The target was the uncharacterized protein YpbS from Bacillus subtilis.

Target sequence: MSEVHKAISAHSSKQHEHIKAFMRLENMRELAIEEAVAKCRNDEPYTTDAINEITEQMNQLAKKGIVPTRRLVSKEMVREYVSRM

Starting minibinder sequence: SEEELEEMRERMKKVMRLLRLLARIYARDIRKLMKENGYPEEDTQELLKEAREQKKELMEEQKEIIKKRPSNIAGYFNGNKEEEEAEEEDAQ

Here is the predicted structure of the unmutated complex.
């Protein structure tokens, strides 16, 4: 296998790992949102710091490839969602 | 419940559409690189076959995650912009 062929194959593998990294962060973000929503529903103290740390990582990942960005989540957004439940 | 099933179906559609879109973009990129470097189509199809298998495994993994957690709660906070942004990047 030539050096160029190996480089193209490695590029394909990096693309796949990039998608996997995005999906992992997406799933982690979903869990963090669910935790904040659950606390808000139970009238417990909560923050969106964990959500937004993950969101910032996802947006940095989007600068390196073709994955979507995500919006930061404020405490007010969580409260509004819970009020509609 | 019917609400949970609807949320699961909605999340499943969005995730699978996104993965198919990203895989299509990657396949186009690989075809371009192989053609630019003079490789025959047979070599290109071999690489794409591996990529399709990796995508299939990822899709099955995501299906299992969604079945265990059918809620589409992140969808409320995202607003469906992920398809637009991926399509814009594909157009470049």

All structures and effects on binding described here were computed, and none was measured by experiment.

In round 1, the K14R/L47V variant showed better predicted binding than the starting design. On the binder's first helix, K14 had lacked a steady partner, whereas R14 formed salt bridges with target E26 and E30, despite lying near the like charge of target R70. On the second helix, the smaller V47 rested against target H5 instead of S9. The charge pairing seemed the likelier benefit, although neither change was tested alone. Both were carried forward.

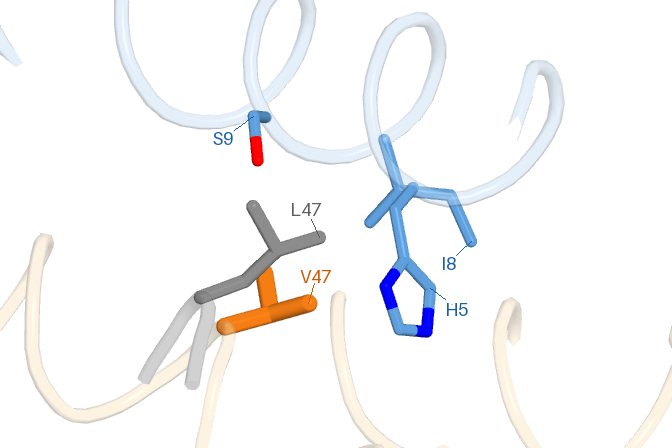
L47V beside target H5, I8 and S9, with the old side chain in gray, the new one in orange and target residues in blue. Here and below, any dashes link polar atoms that lie close in one sampled model; the text goes by what most predictions agree on, which may be fewer bonds.

In round 2, R14H/A51H/R69N/F77M weakened predicted binding relative to the best design so far and was set aside. Binder H14 hydrogen-bonded to target E26 but lost the arginine's salt bridges, and loop residue N69 gave up the bridge to target E34. On the third helix, methionine covered less of the target's hydrophobic patch than F77 had, while binder H51 only grazed the target. Lost charge pairing probably contributed.

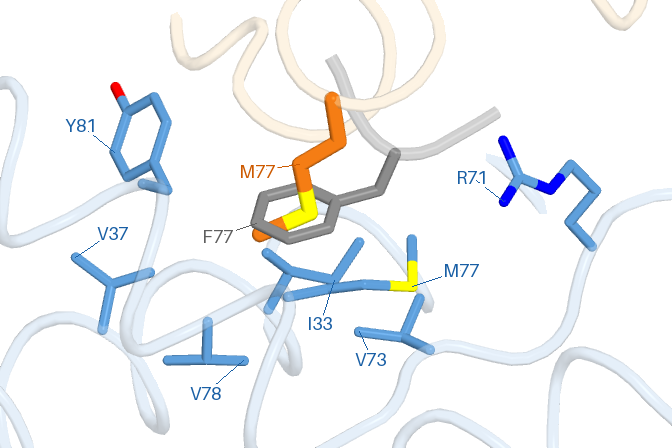
F77M among target I33, V37, V73, M77, V78 and Y81.

When V47F/E50V/Q62V/S71Y was put into the binder in round 3, predicted affinity fell sharply. Binder F47 and V50 settled against the start of the target chain, around I8, but V62 and Y71 lost hydrogen bonds to target N27 and E34, respectively. The binder shifted, breaking salt bridges from its R11 and R14, perhaps to make room for the phenyl ring. The changes were dropped.

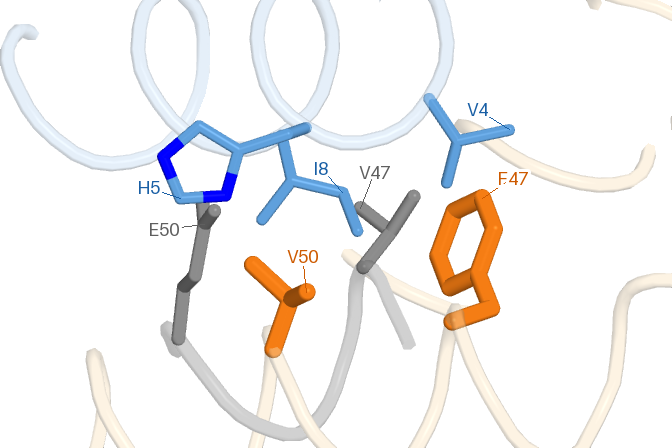
V47F/E50V near target V4, H5 and I8, with the old binder laid onto the new pose.

With D29S/Q54N/K55M applied in round 4, predicted binding went up, and this became the best design so far. On the second helix, the shorter N54 added a hydrogen bond to target H16, and M55 laid a nonpolar chain against target I19. On the first, S29 kept the hydrogen bond to target H11 but not to Q15, while nearby binder Y26 gained bonds to target S12. Together, the changes may have fitted both helices more closely to the target.

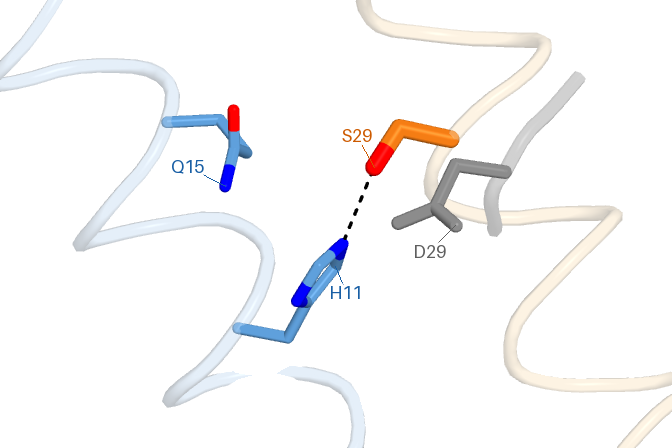
D29S beside target H11 and Q15.

For round 5, the model estimated that V47L/N54S/R69K/G79D greatly diminished binding, and the set was discarded. Binder V47 had by now lain against target I8 and S9, but leucine touched only S9. Binder S54 lost the hydrogen bond to target H16. In the binder's loops, K69 preserved the arginine's contacts and D79 met target R71. A looser hold by the second helix was one possible cause.

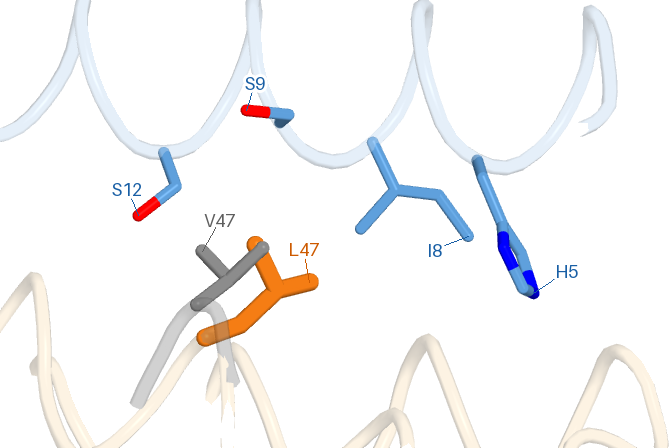
V47L with target H5, I8, S9 and S12.

The L33S/Y76M/F77W variant of round 6 showed essentially unchanged predicted binding and was not kept. Binder S33 touched target H11 as leucine had, and M76 stayed on target Y81 without the tyrosine's hydrogen bond to target R84. Binder W77 covered most of the same hydrophobic patch, which apparently had room for a larger ring.

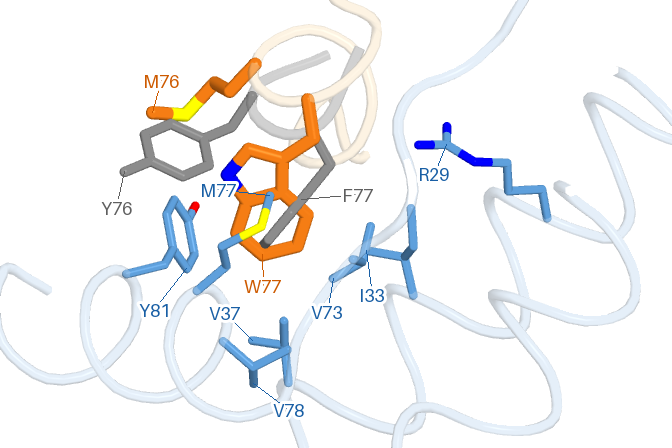
Y76M/F77W facing target R29, I33, V73, M77, V78 and Y81.

R69H/Y76K, in round 7, left predicted binding about the same and was not adopted. Binder H69 and K76 still leaned on target L31 and Y81, respectively, but the salt bridge to target E34 and the hydrogen bond to target R84 disappeared. These polar links appeared dispensable, as often happens where water can compete for them.

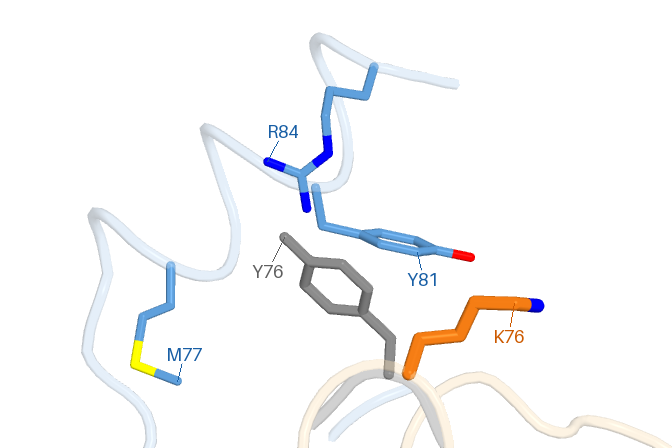
Y76K beside target M77, Y81 and R84.

When R11L/E46Q/R69K was introduced in round 8, predicted affinity dropped steeply, and the variant was rejected. On the first helix, R11 had hydrogen-bonded to target N27 and paired with target E30; leucine could do neither and found no steady contact. Binder position 46 had scarcely reached the target, and K69 retained the bridge to target E34. Losing R11 was the most visible cost, though its share could not be separated.

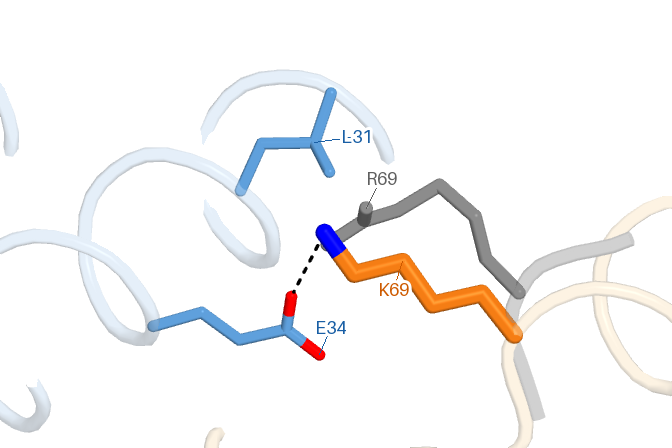
R69K beside target L31 and E34.

With Y39W/P40T applied in round 9, predicted binding stayed flat, and neither change was retained. In the loop after the first helix, W39 added target A7 to the tyrosine's contacts with target V4 and I8, while T40 lost the proline's contact with V4. The gain and loss of nonpolar packing may have cancelled.

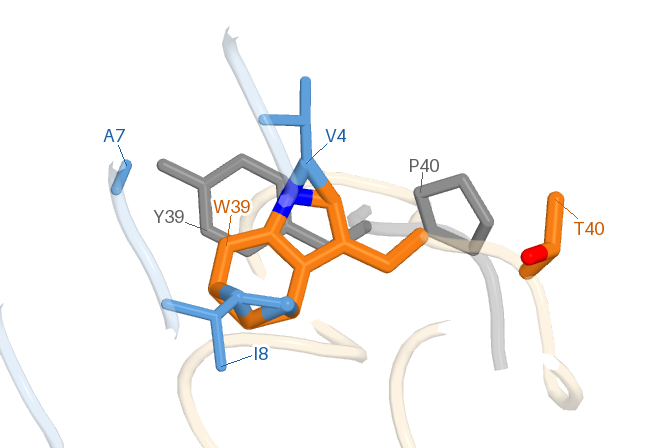
Y39W/P40T near target V4, A7 and I8.

In round 10, the model estimated that L18W/R69K/E83Q reduced binding severely, so the best design so far stood. On the first helix, W18 reached target F22 and M23 as well as P68, but binder R14, I25 and Y26 all lost interactions, suggesting that the bulky ring disturbed the helix's seating. On the fourth helix, Q83 gave up a salt bridge to target R70, whereas loop residue K69 still paired with target E34.

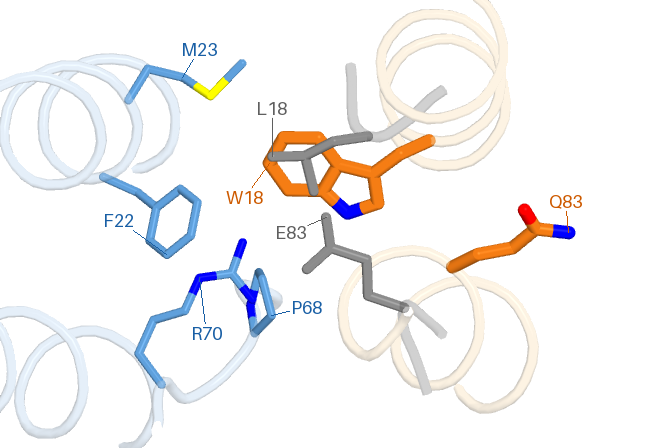
L18W/E83Q with target F22, M23, P68 and R70.

The S29L/N54I/R69K variant of round 11 showed far poorer predicted binding and was dropped. Nonpolar L29 and I54 could not sustain the hydrogen bonds to target H11 and H16, a plausible cause, and binder K69 touched only target L31. R69K had now accompanied several large losses, always with other changes. It remained suspect, although its contacts offered no consistent explanation.

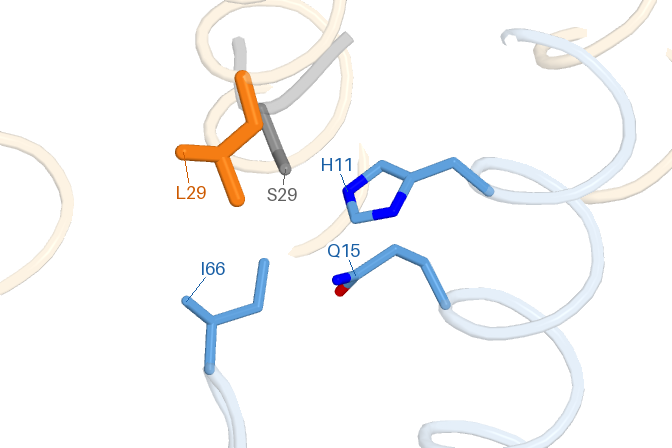
S29L among target H11, Q15 and I66.

In round 12, Y26Q/Y76G/F77L left modelled binding roughly unchanged and was not carried forward. Binder Q26 preserved the tyrosine's hydrogen bonds to target S12 and added one to target Q15. On the third helix, G76 bonded to target R84 through its backbone, while L77 reached only target V78 and Y81. The polar contacts may have made up for the missing aromatic surface.

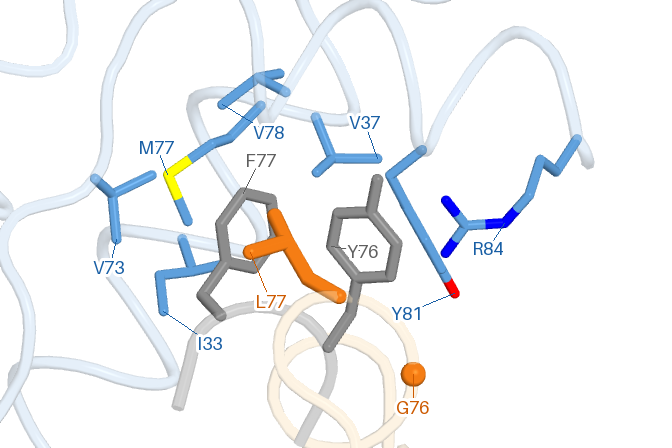
Y76G/F77L near target I33, V78, Y81 and R84, with the old binder laid onto the new pose.

When Y76K/F77L/N80E/E83L entered the binder in round 13, predicted affinity held, and the best design so far remained in place. Binder K76 stayed against target Y81, and L77 covered much of the hydrophobic patch. On the fourth helix, E80 found no lasting partner and L83 lost the salt bridge to target R70. Neither that bridge nor a ring at binder position 77 seemed essential.

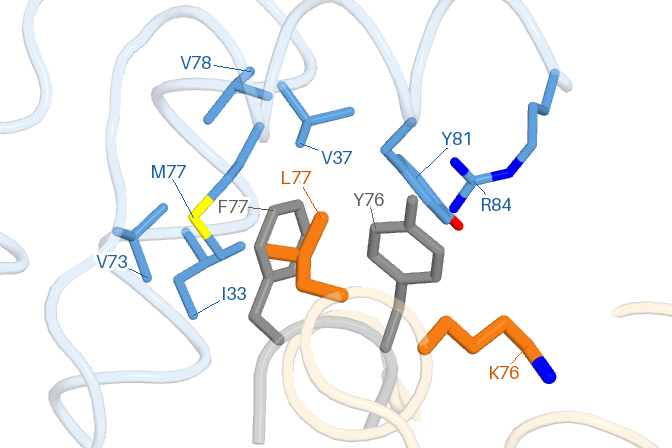
Y76K/F77L facing target I33, V73, M77, Y81 and R84.

With L33F/N80E/D90E applied in round 14, computed binding stayed level, and the changes were passed over. Binder F33 extended from target H11 to I8. Binder E80 paired with target R71, but the bridge from binder E83 to target R70 lapsed, possibly an even exchange. Binder position 90 had no steady contact before or after.

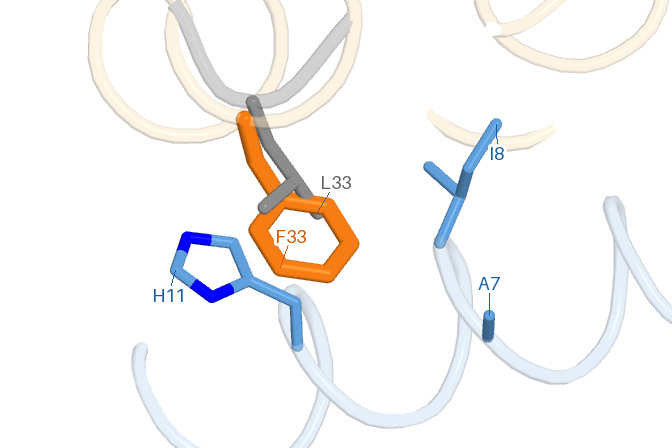
L33F beside target A7, I8 and H11.

For round 15, the model estimated that Y26R/S29D/N80E did not appreciably change binding, and it was not kept. Binder R26 packed less widely than tyrosine but maintained the hydrogen bonds to target S12. Binder D29 bonded to target H11 and Q15, and binder E80 was unpaired. Since aspartate returned to position 29 without a net cost, serine there may not have driven the gain in round 4.

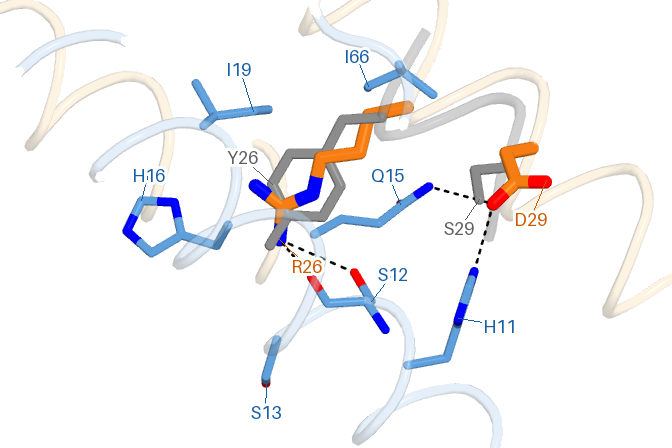
Y26R/S29D with target H11, S12, Q15, H16, I19 and I66.

The I25R/L33K/R69H/E84K variant of round 16 showed slightly better predicted binding and became the best design so far. On the first helix, R25 kept the isoleucine's packing against target I66 and added a hydrogen bond to that loop residue's backbone. Binder K33 still touched target H11, binder H69 kept target L31 but lost the bridge to E34, and binder K84 made no steady contact. The new backbone bond was a plausible, unproven source of the small gain.

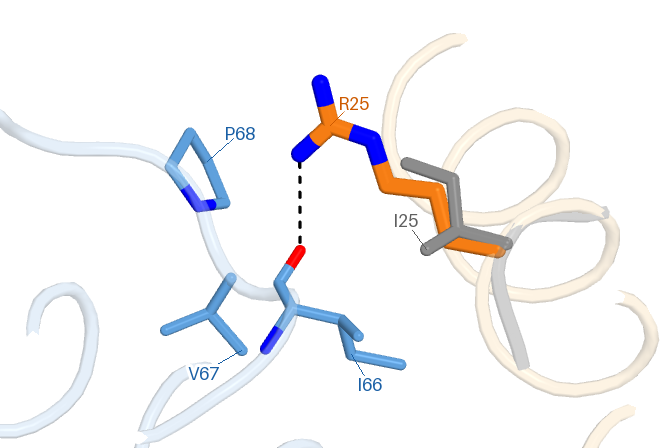
I25R beside target I66, V67 and P68.

In round 17, S29N/I30W/T44L weakened predicted binding and was discarded. Binder N29 lost the serine's hydrogen bonds to target H11, while W30 spread from target S12 onto I8 and H11; binder L44 had no stable partner. Binder L19, L22 and Y26 also lost interactions, so the large ring may have displaced the first helix.

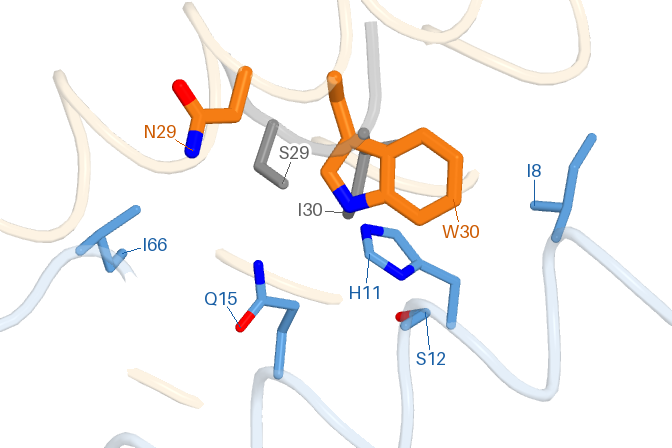
S29N/I30W among target I8, H11, S12, Q15 and I66.

When S71T/A74G was put into the binder in round 18, predicted affinity held steady, and the pair was not adopted. In the loop before the third helix, T71 preserved the serine's hydrogen bond to target E34. Binder G74 lost the alanine's packing against target E30 but kept its backbone hydrogen bond to that residue. Those bonds probably mattered more than the small side-chain differences.

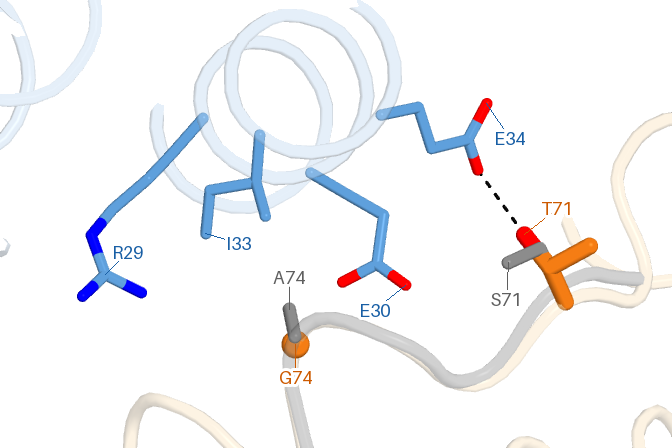
S71T/A74G near target R29, E30, I33 and E34.

With A74G/Y76K/F77L/N78G applied in round 19, predicted binding stayed flat, and the best design so far was retained. Binder G78 lost the asparagine's hydrogen bond to target R29. However, binder G74 still bonded to target E30 through its backbone, and K76 and L77 remained on the patch around target Y81. The third helix thus appeared to tolerate considerable loss of side-chain contact.

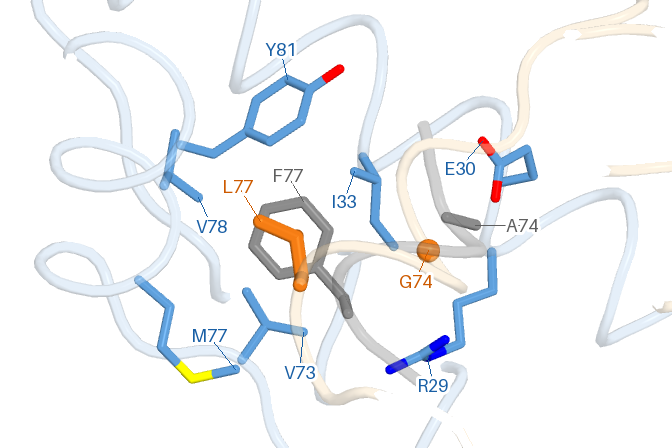
A74G/F77L with target R29, E30, I33, V73, M77 and Y81.

The best design overall was that of round 16, which carried K14R/I25R/D29S/L33K/L47V/Q54N/K55M/R69H/E84K and was predicted to bind far better than the starting design, with a confidently modelled interface.

Final sequence: SEEELEEMRERMKRVMRLLRLLARRYARSIRKKMKENGYPEEDTQEVLKEARENMKELMEEQKEIIKKHPSNIAGYFNGNKEEKEAEEEDAQ

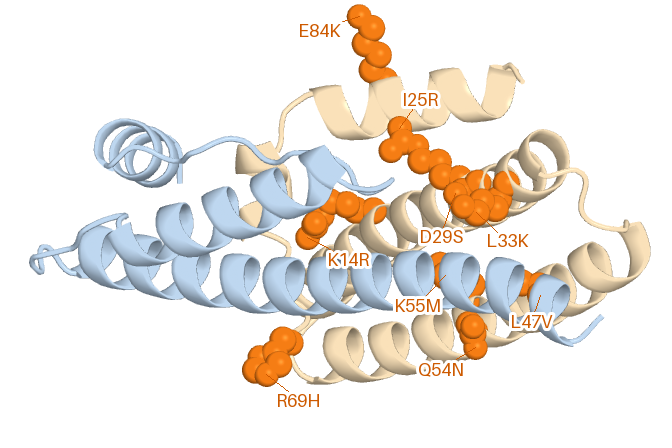
The whole final complex, with the target in pale blue, the binder in pale orange and side chains that differ from the start as orange spheres.

Because changes always came in groups, the preferences of single positions remained inferences. The predictions favored a first helix with arginines at 11 and 14 facing target E26, N27 and E30, and leucines at 18, 19 and 22 on the nonpolar surface around target I19, M23 and P68. Further along, they favored hydrogen-bonding side chains: R25 for the backbone of target I66, tyrosine or another donor at 26 for target S12, and serine or aspartate at 29 for target H11. On the second helix, the favored set was a compact V47 near target I8, N54 bonded to target H16 and M55 against target I19.

The third helix was more permissive, accepting phenylalanine, tryptophan or leucine at 77 on the patch around target Y81, and varied residues at 76. The predictions disfavored combinations that removed the binder's charge at 11 or 14, broke the hydrogen bonds from 29 or 54, placed bulky aromatic rings at 18, 30 or 47, or included lysine at 69.